# An antibody Fv against a death domain-containing protein

The target was a death domain-containing protein from Euteleosteomorpha.

Target sequence: MVRAVPSDRQLSRLASRLGSEWESVLLDLCLSTGALYCCHADHPLSLHGKVLAGLIQWRQSQGRSATVHRLLQSLQAADVHPSTLDEVFQ

Starting Fv, numbered sequentially along each chain: VH: EVQLQQSGPELVKPGASVKISCKASGYDITKSGLNWVKQSHGKSLEWIGDIFAGIDLASYNQKFKARATLTVDKSSSTAYMELRSLTSEDSAVYYCVKYVWDSETGKASAVWGTGTTVTVSS VL: DIVMTQSPASLAVSLGQRATISCRASKSVKSGSLNYLHWYQQKPGQPPKLLIYLASDRASGVPVRFSGSGSGTDFTLNIHPVEEEDVATYYCQHNVGGSVTFGSGTKLEIK

The two are predicted to dock like this:
């Protein structure tokens, strides 16, 4: 579970629940600013779309290292509310 | 390599509709958005909207929202833009666009479709 | 909505000289520490090509003679030295504040 790579469903649920903290989370996951630009460019109006595209890019770039544990560390560092973590990963 | 191949030119009458295709290759069309852009002759570019087929989400510029519909056929990796109730102001070149991040070079790029010219004439 | 004002509308530059193109936004295009102001080149008969993203980052395949600068509301594209293949129309664009807007363009010619 904690060492598993998050599913598309988990990433989509997370993306729909993140607010203003989304950029901080992706940068903490080591997404480059160029990759972040592409999220904005492909999804100009949809926050859900931007965040999901960024999470998918992170997962693809990290492969097996894109674990739920690593994601939780970044969410905690961005002060994402614990109820959000429970809703996505429970 | 990402490539976007669009359908050929369209000549249509005012009041009609047009449906333009954009066949995507080199990436999974369900994993990110695909944008549509209009360029009238001698004028700047206007963003029409985007579609993120993987979550069934299309978003539109308010100017086009009442008349435009974006769809994707996932099985053929083809995106479509339908524009209804055409007027002469809709005569333009229409592009699909995908933004690409290349982690090996550390650079972004944009892949533009081949363009589809729509001519609305009475 | 953020209005994008480009200047000049056209310019003619001698080969080897510097071309300077300006873009002004009616409101800041900065989000966090990043400026969401981008530059495109469009040669006659071709689709646009991304040149510069995030004010100053060169896109893939773009030569170093293209450089972007600026912050907030005032941005500049510089081309130095100007070469024959640089004959094109240049557009700025922002994608912040829930909208996407392109400038009106600047046509570069060789004199």
């Amino acid at each position: 579970m904690v060492r598993a790579v998050p599913s598309d469903r988990q990433l989509s649920r997370l993306a729909s629940r993140l607010g203003s903290e989304w950029e901080s989370v992706l940068l903490d996951l080591c997404l480059s600013t160029g990759a972040l630009y592409c999220c904005h460019a492909d999804h100009p109006l949809s926050l859900h779309g931007k965040v999901l595209a960024g999470l998918i890019q992170w997962r693809q770039s990290q492969g097996r290292s894109a674990t739920v544990h690593r994601l939780l560390q970044s969410l905690q560092a961005a002060d994402v509310h614990p109820s959000t973590l429970d809703e996505v990963f429970q | 390599e990402v490539q976007l191949q669009q359908s050929g030119p369209e000549l249509v009458k005012p009041g009609a509709s047009v449906k333009i295709s954009c066949k995507a290759s080199g990436y999974d069309i369900t994993k990110s958005g695909l944008n549509w852009v209009k360029q009238s002759h001698g004028k700047s570019l206007e963003w029409i909207g985007d579609i993120f087929a993987g979550i069934d989400l299309a978003s539109y510029n308010q100017k086009f929202k009442a008349r435009a519909t974006l769809t994707v056929d996932k099985s053929s990796s083809t995106a479509y833009m339908e524009l209804r109730s055409l007027t002469s102001e809709d005569s333009a070149v229409y592009y699909c666009v995908k933004y690409v991040w290349d982690s090996e070079t550390g650079k972004a790029s944009a892949v533009w479709g081949t363009g589809t010219t729509v001519t609305v004439s009475s | 909505d953020i209005v994008m004002t480009q200047s000049p509308a056209s310019l003619a530059v001698s080969l080897g000289q510097r071309a300077t193109i300006s873009c002004r936004a009616s409101k800041s295009v900065k989000s966090g520490s990043l400026n969401y102001l981008h530059w495109y080149q469009q040669k006659p008969g071709q689709p646009p090509k991304l040149l510069i993203y995030l004010a100053s980052d060169r896109a893939s395949g773009v030569p170093v003679r293209f450089s972007g600068s600026g912050s907030g509301t005032d941005f500049t594209l510089n081309i130095h030295p100007v070469e024959e293949e640089d004959v094109a129309t240049y557009y700025c664009q922002h994608n912040v504040g829930g909208s996407v807007t392109f400038g009106s363009g600047t046509k570069l010619e060789i004199k």

The structures and binding effects described here, however plausible, were computed and not measured.

## The target's central stretch and the light-chain loops

The first design combined heavy Asp50→Tyr + heavy Tyr99→Ile. The aspartate, in CDR-H2, had rested against target Pro44. The tyrosine, in CDR-H3, had lain across target Tyr37, Cys38, Ala41 and Asp42, with a backbone hydrogen bond to Asp42. Predicted binding was far weaker, so the starting Fv remained the template, the best design so far and the basis for the next. The model could not place the variant reliably, and crowding at heavy position 50 could not be distinguished from a loss of reach at heavy position 99.

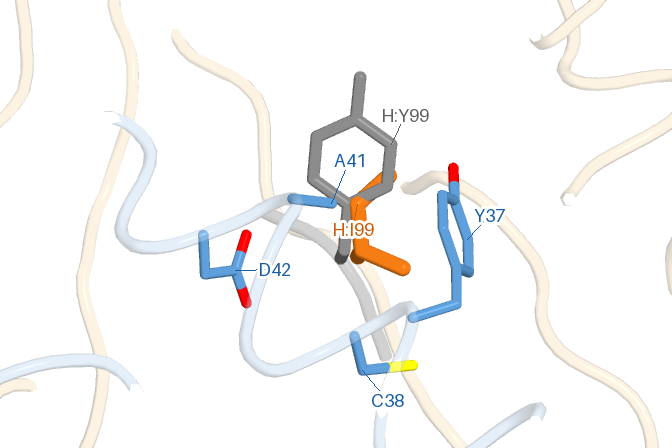
Heavy Tyr99→Ile beside target Tyr37, Cys38, Ala41 and Asp42, with the old side chain gray, the new one orange and the target's residues blue. In every panel, a dashed line is a polar contact in that particular model; the text follows the consensus of the predictions, so the two can differ.

Light Leu34→Phe put an aromatic ring in CDR-L1, where the leucine had touched target Thr33. This design scored far below the template and was dropped. The Fv settled in a different orientation, with the phenylalanine only grazing target His40. A rigid, nonpolar ring may have suited this spot poorly, although the local contacts did not explain so large a change.

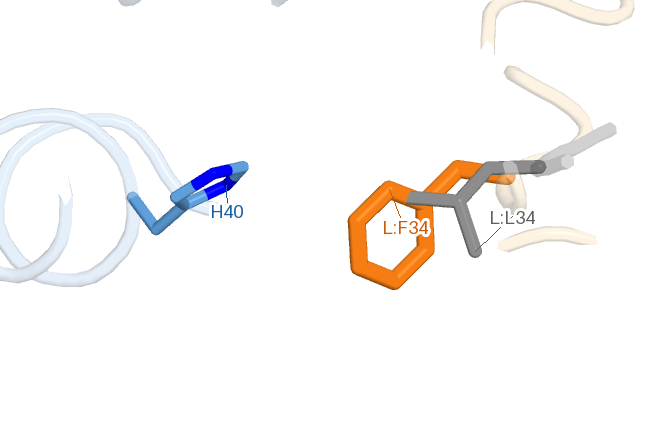
Light Leu34→Phe near target His40, with the old binder laid onto the new pose.

Heavy Leu57→Tyr + light Val100→Tyr replaced a CDR-H2 leucine that had brushed target Ser46 and a CDR-L3 valine that had sat against target Pro44. By the model, the pair was much less likely to bind, and it was not kept. Heavy Tyr57 met target Asp8, Ser12, Leu52 and Ile56, while light Tyr100 hydrogen-bonded to target Ser46. These contacts belonged to a different binding orientation, however, which suggested that one or both rings could not be accommodated in the original one.

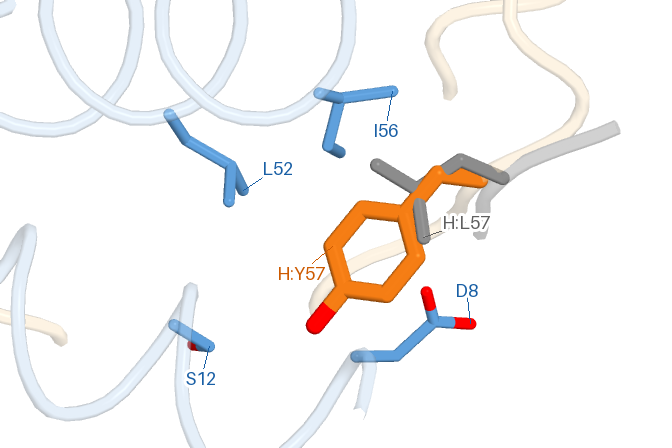
Heavy Leu57→Tyr with target Asp8, Ser12, Leu52 and Ile56, the old binder superimposed on the new pose.

Light Tyr36→Ala shortened a CDR-L1 residue that had leaned on target His40 and hydrogen-bonded to both it and target Glu23. Predicted binding weakened, and the template kept its tyrosine. The alanine made no lasting contact, and neighboring light Leu34 lost its hold on target Thr33. Heavy-chain contacts were both gained and lost, but apparently nothing replaced a side chain that supplied packing and hydrogen bonding together.

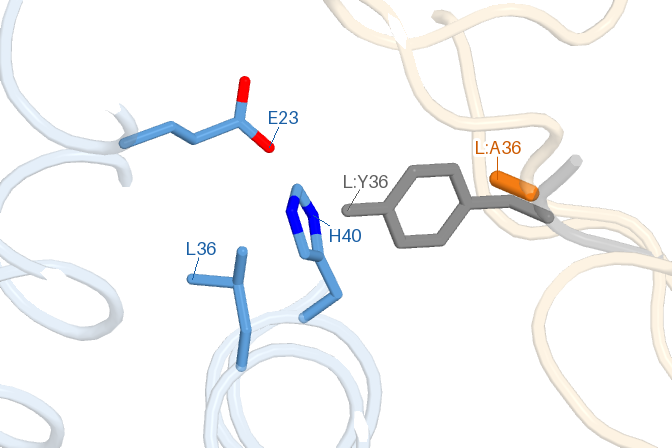
Light Tyr36→Ala with target Glu23, Leu36 and His40.

## Around target His48, Tyr37 and Leu45

Heavy Ile55→Glu introduced a charge into CDR-H2, where the isoleucine had packed against target His48 and Leu52. The design scored above the template and took its place. The glutamate preserved both contacts and added hydrogen bonds to target Ser12 and His48. Its methylene groups probably stood in for the isoleucine, while its carboxylate engaged polar groups that a hydrocarbon could not satisfy.

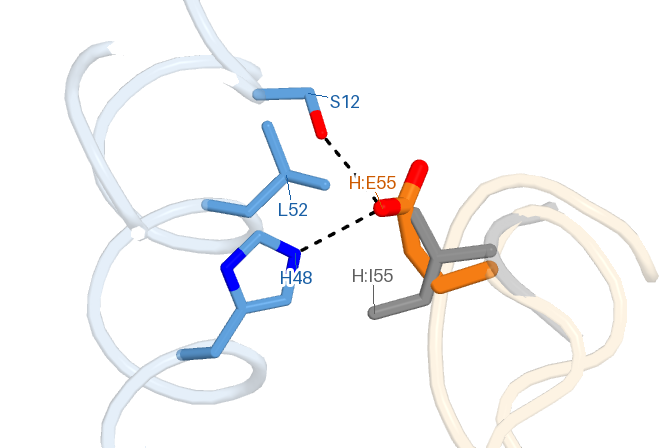
Heavy Ile55→Glu among target Ser12, His48 and Leu52.

Heavy Ala108→Leu + light Tyr53→Met altered two neighbors of target Tyr37. The CDR-H3 alanine had touched that residue, and the light framework tyrosine had touched both it and target Gly34. Predicted binding fell sharply, and neither mutation was retained. No dependable structure of the complex emerged. The leucine may have crowded target Tyr37, or the methionine may have been a poor substitute for a flat ring, but the design did not separate these possibilities.

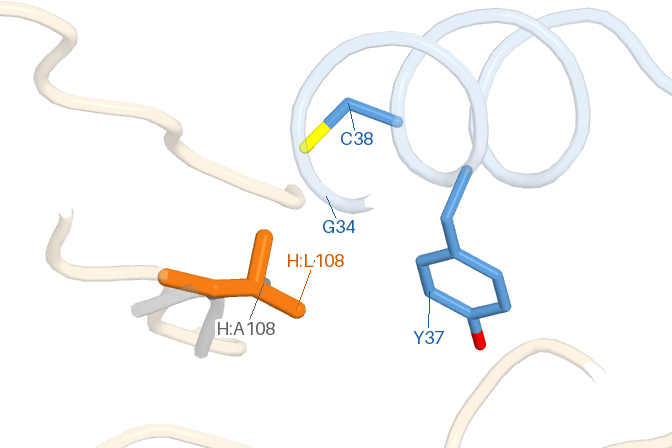
Heavy Ala108→Leu beside target Gly34, Tyr37 and Cys38.

Heavy Ser59→Ile enlarged a CDR-H2 residue that had rested on target Leu45. The model judged this design less likely to bind, so the serine stayed. The isoleucine still touched target Leu45 and also reached Ser46. The extra contact evidently did not help, perhaps because a branched, nonpolar group fitted awkwardly against this partly polar loop.

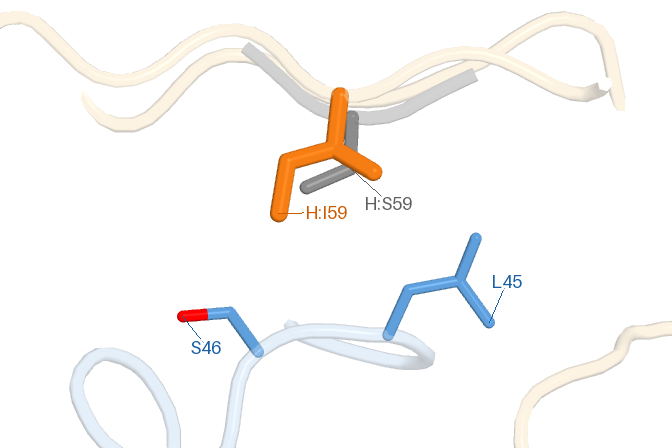
Heavy Ser59→Ile against target Leu45 and Ser46.

Light Gly98→Leu added a side chain in CDR-L3, where the glycine had made only glancing contact with target Pro44 and Leu45. Predicted binding was essentially unchanged, and the template stood. The leucine reached target Ser46, Leu47 and Lys50, and heavy Asn35 and Asp50 gained contacts, but heavy Trp47 lost its packing against target Leu45. The gains and costs may have canceled.

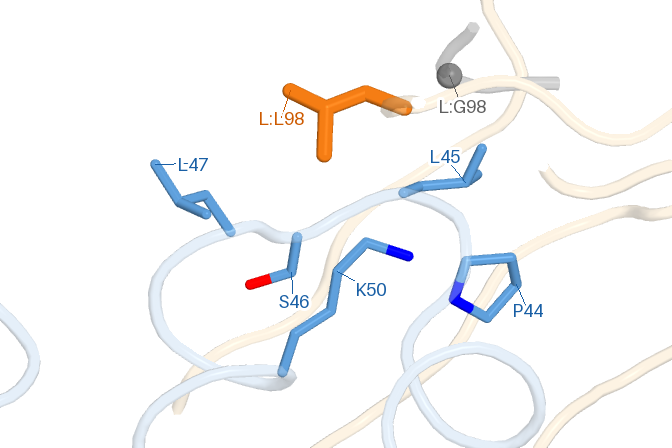
Light Gly98→Leu with target Pro44, Leu45, Ser46, Leu47 and Lys50.

## The heavy chain at target Asp42 and Asp8

Heavy Asn35→Phe replaced a CDR-H1 amide that had hydrogen-bonded to target Asp42 and to the backbone of target Ala41. It scored below the template and was set aside. The ring packed against target Ala41, Asp42 and Pro44 but could not reproduce those bonds. Amid other shifts, the hydrogen bonds from heavy Gly33 to target His43 and from heavy Glu55 to target His48 also disappeared. The position seemed to call for a compact polar group.

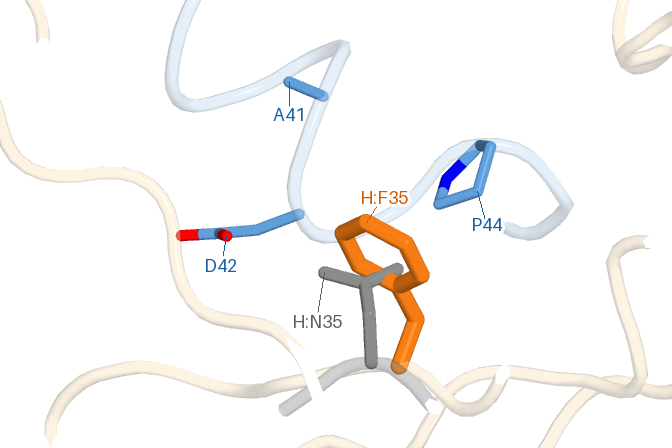
Heavy Asn35→Phe beside target Ala41, Asp42 and Pro44.

In the same loop, heavy Gly33→Lys changed a residue whose backbone had hydrogen-bonded to target His43. This design was far less likely to bind, by the model, and the glycine was kept. The prediction yielded no trustworthy arrangement of the complex. Because the backbone had approached the target so closely here, there was probably little room for a long, charged side chain.

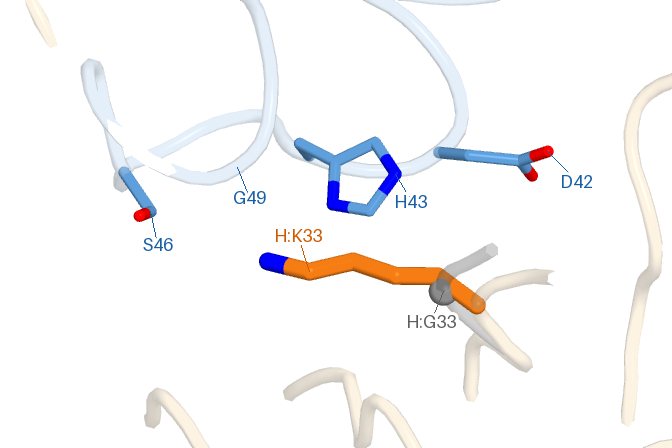
Heavy Gly33→Lys laid onto the earlier design's pose, with target Asp42, His43, Ser46 and Gly49.

Heavy Tyr99→Arg returned to the CDR-H3 residue that had covered target Tyr37, Cys38, Ala41 and Asp42. Predicted binding was stronger, and this design, which also carried heavy Glu55, became the template. The arginine kept that packing and the backbone hydrogen bond to target Asp42, and it added a salt bridge to the same aspartate. Nearby, heavy Asn35 exchanged its earlier hydrogen bonds for one to the backbone of target Asp42, and heavy Asp50 left target Pro44. The likely advantage was a side chain long enough to cover the helix while also complementing its charge.

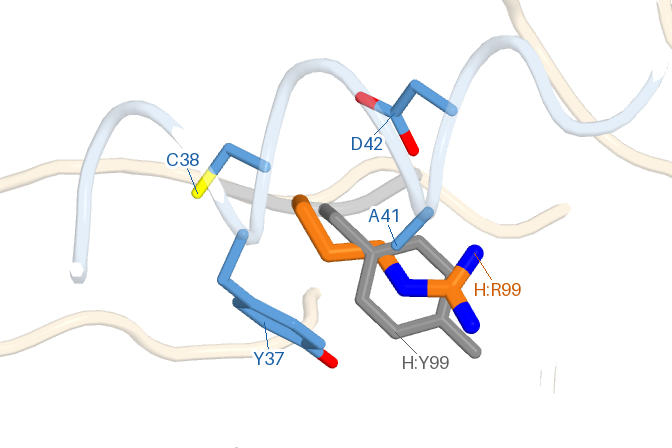
Heavy Tyr99→Arg across target Tyr37, Cys38, Ala41 and Asp42.

Heavy Lys31→Asn removed a CDR-H1 charge. The lysine had formed a salt bridge with target Asp8 and touched target Ile56, while lying near the like charge of target Arg59. The design scored about level with the template and was not adopted. The asparagine retained only the contact with target Ile56, so losing an attraction may have been offset by relieving a repulsion.

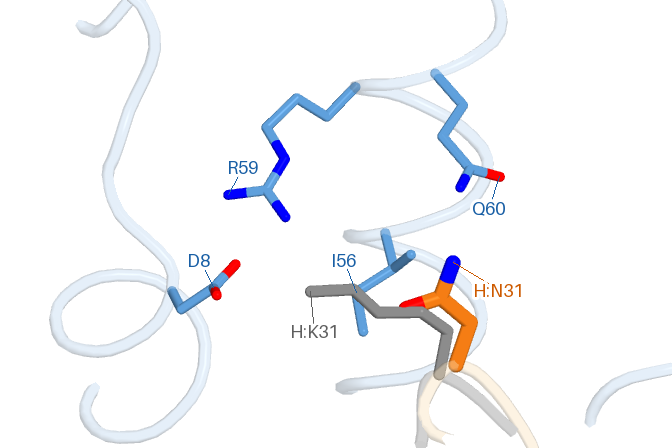
Heavy Lys31→Asn with target Asp8, Ile56, Arg59 and Gln60.

## The flanks at target Glu23 and Asp8

Heavy Gly54→Leu + light Leu34→Arg changed two lightly engaged positions. The CDR-H2 glycine had no consistent contact, and in this template the CDR-L1 leucine only skimmed target Thr33 and Leu36. The model found the pair more likely to bind, and both mutations entered the template. Heavy Leu54 packed against target Asp8 and light Arg34 formed a salt bridge with target Glu23, although heavy Lys98 lost its bridge to target Asp42. Unlike the earlier phenylalanine, the arginine offered flexibility and a complementary charge, but the gain could have come from either mutation or both.

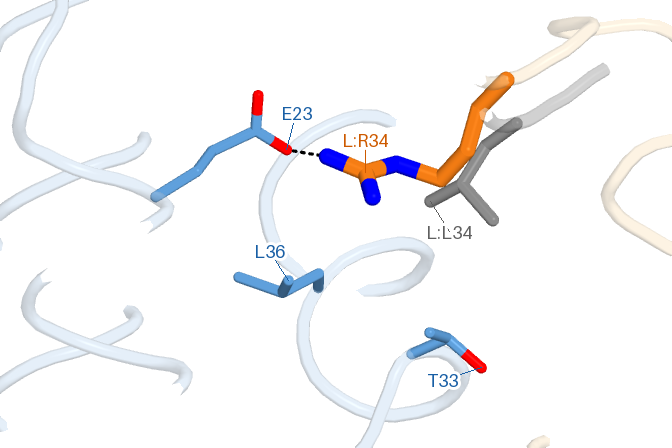
Light Leu34→Arg near target Glu23, Thr33 and Leu36.

Light Tyr36→Gly + light Tyr53→Trp replaced one tyrosine that had packed and hydrogen-bonded with target His40 and another that had covered target Gly34 and Tyr37. The result scored far below the template and was discarded. The tryptophan kept the same partners, whereas the glycine lost contact, and heavy Gly33 and Glu55 lost their hydrogen bonds to target His43 and His48, respectively. The earlier alanine design suggested that removing light Tyr36 contributed, though the larger tryptophan may have added to the cost.

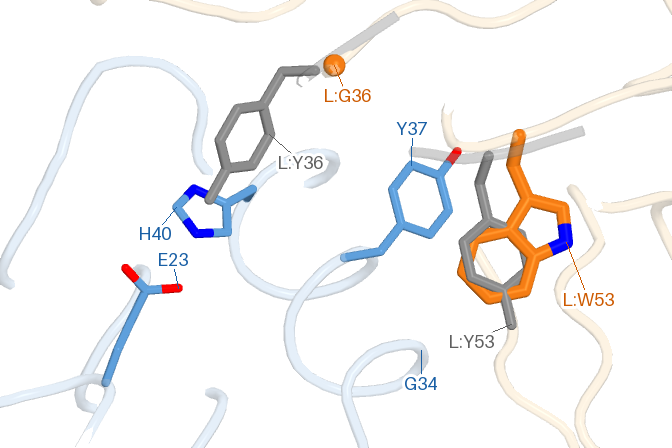
Light Tyr36→Gly + light Tyr53→Trp with target Glu23, Gly34, Tyr37 and His40.

Heavy Leu54→Thr put a shorter, polar residue where the leucine had met target Asp8. Predicted binding was weaker, leaving the template as it was. The threonine made no persistent contact. Heavy Trp101 lost its contacts with target Ser32 and Gly34, while gains elsewhere included the return of the salt bridge between heavy Lys98 and target Asp42. Since neither glycine nor threonine engaged the target, the leucine's reach probably mattered.

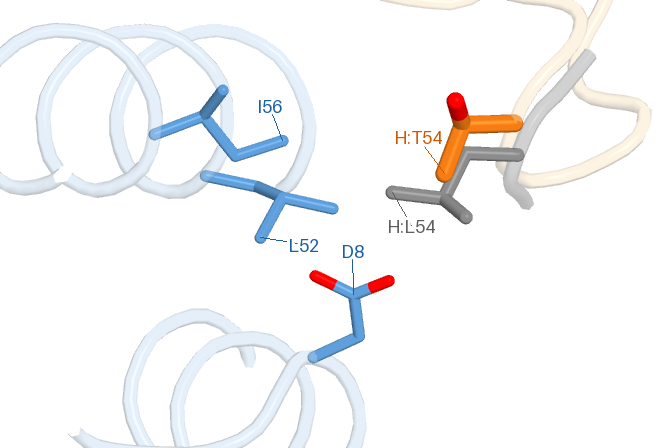
Heavy Leu54→Thr with target Asp8, Leu52 and Ile56.

## The interface as a whole

The best design carried heavy Gly54→Leu + heavy Ile55→Glu + heavy Tyr99→Arg + light Leu34→Arg. Its predicted binding was far stronger than that of the starting Fv, and its interface was modelled with confidence.

Final sequence: VH: EVQLQQSGPELVKPGASVKISCKASGYDITKSGLNWVKQSHGKSLEWIGDIFALEDLASYNQKFKARATLTVDKSSSTAYMELRSLTSEDSAVYYCVKRVWDSETGKASAVWGTGTTVTVSS VL: DIVMTQSPASLAVSLGQRATISCRASKSVKSGSRNYLHWYQQKPGQPPKLLIYLASDRASGVPVRFSGSGSGTDFTLNIHPVEEEDVATYYCQHNVGGSVTFGSGTKLEIK

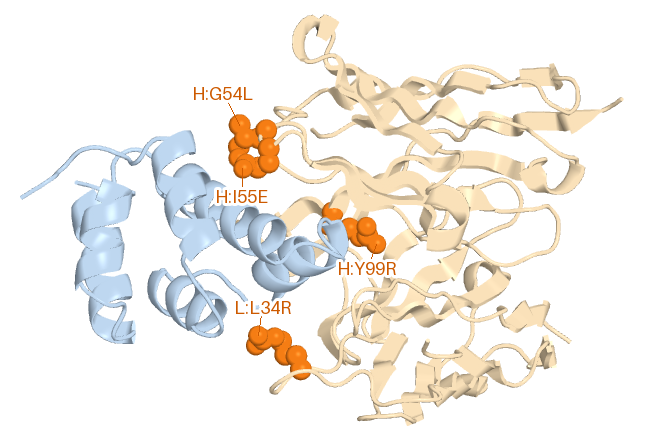
The final complex, with the target pale blue, the binder pale orange and the side chains that differ from the start as orange spheres.

The predictions favored a binder that covered the target from Tyr37 to Leu45 and added polar partners without giving up packing. This meant arginine at heavy 99 for target Asp42 and glutamate at heavy 55 for target Ser12 and His48. On the flanks they favored leucine at heavy 54, together with an arginine at light 34 facing target Glu23, though that arginine was never tested alone.

They also favored keeping glycine at heavy 33, small polar residues at heavy 35 and 59, and tyrosine at light 36 against target His40. The changes to avoid were bulky side chains at those close heavy-chain contacts, truncation of light Tyr36 and phenylalanine at light 34. On the evidence of paired mutations only, it also seemed safer to preserve heavy Ala108 and light Tyr53 around target Tyr37 and to keep new rings away from target Pro44. Additional contacts alone were no assurance of stronger predicted binding.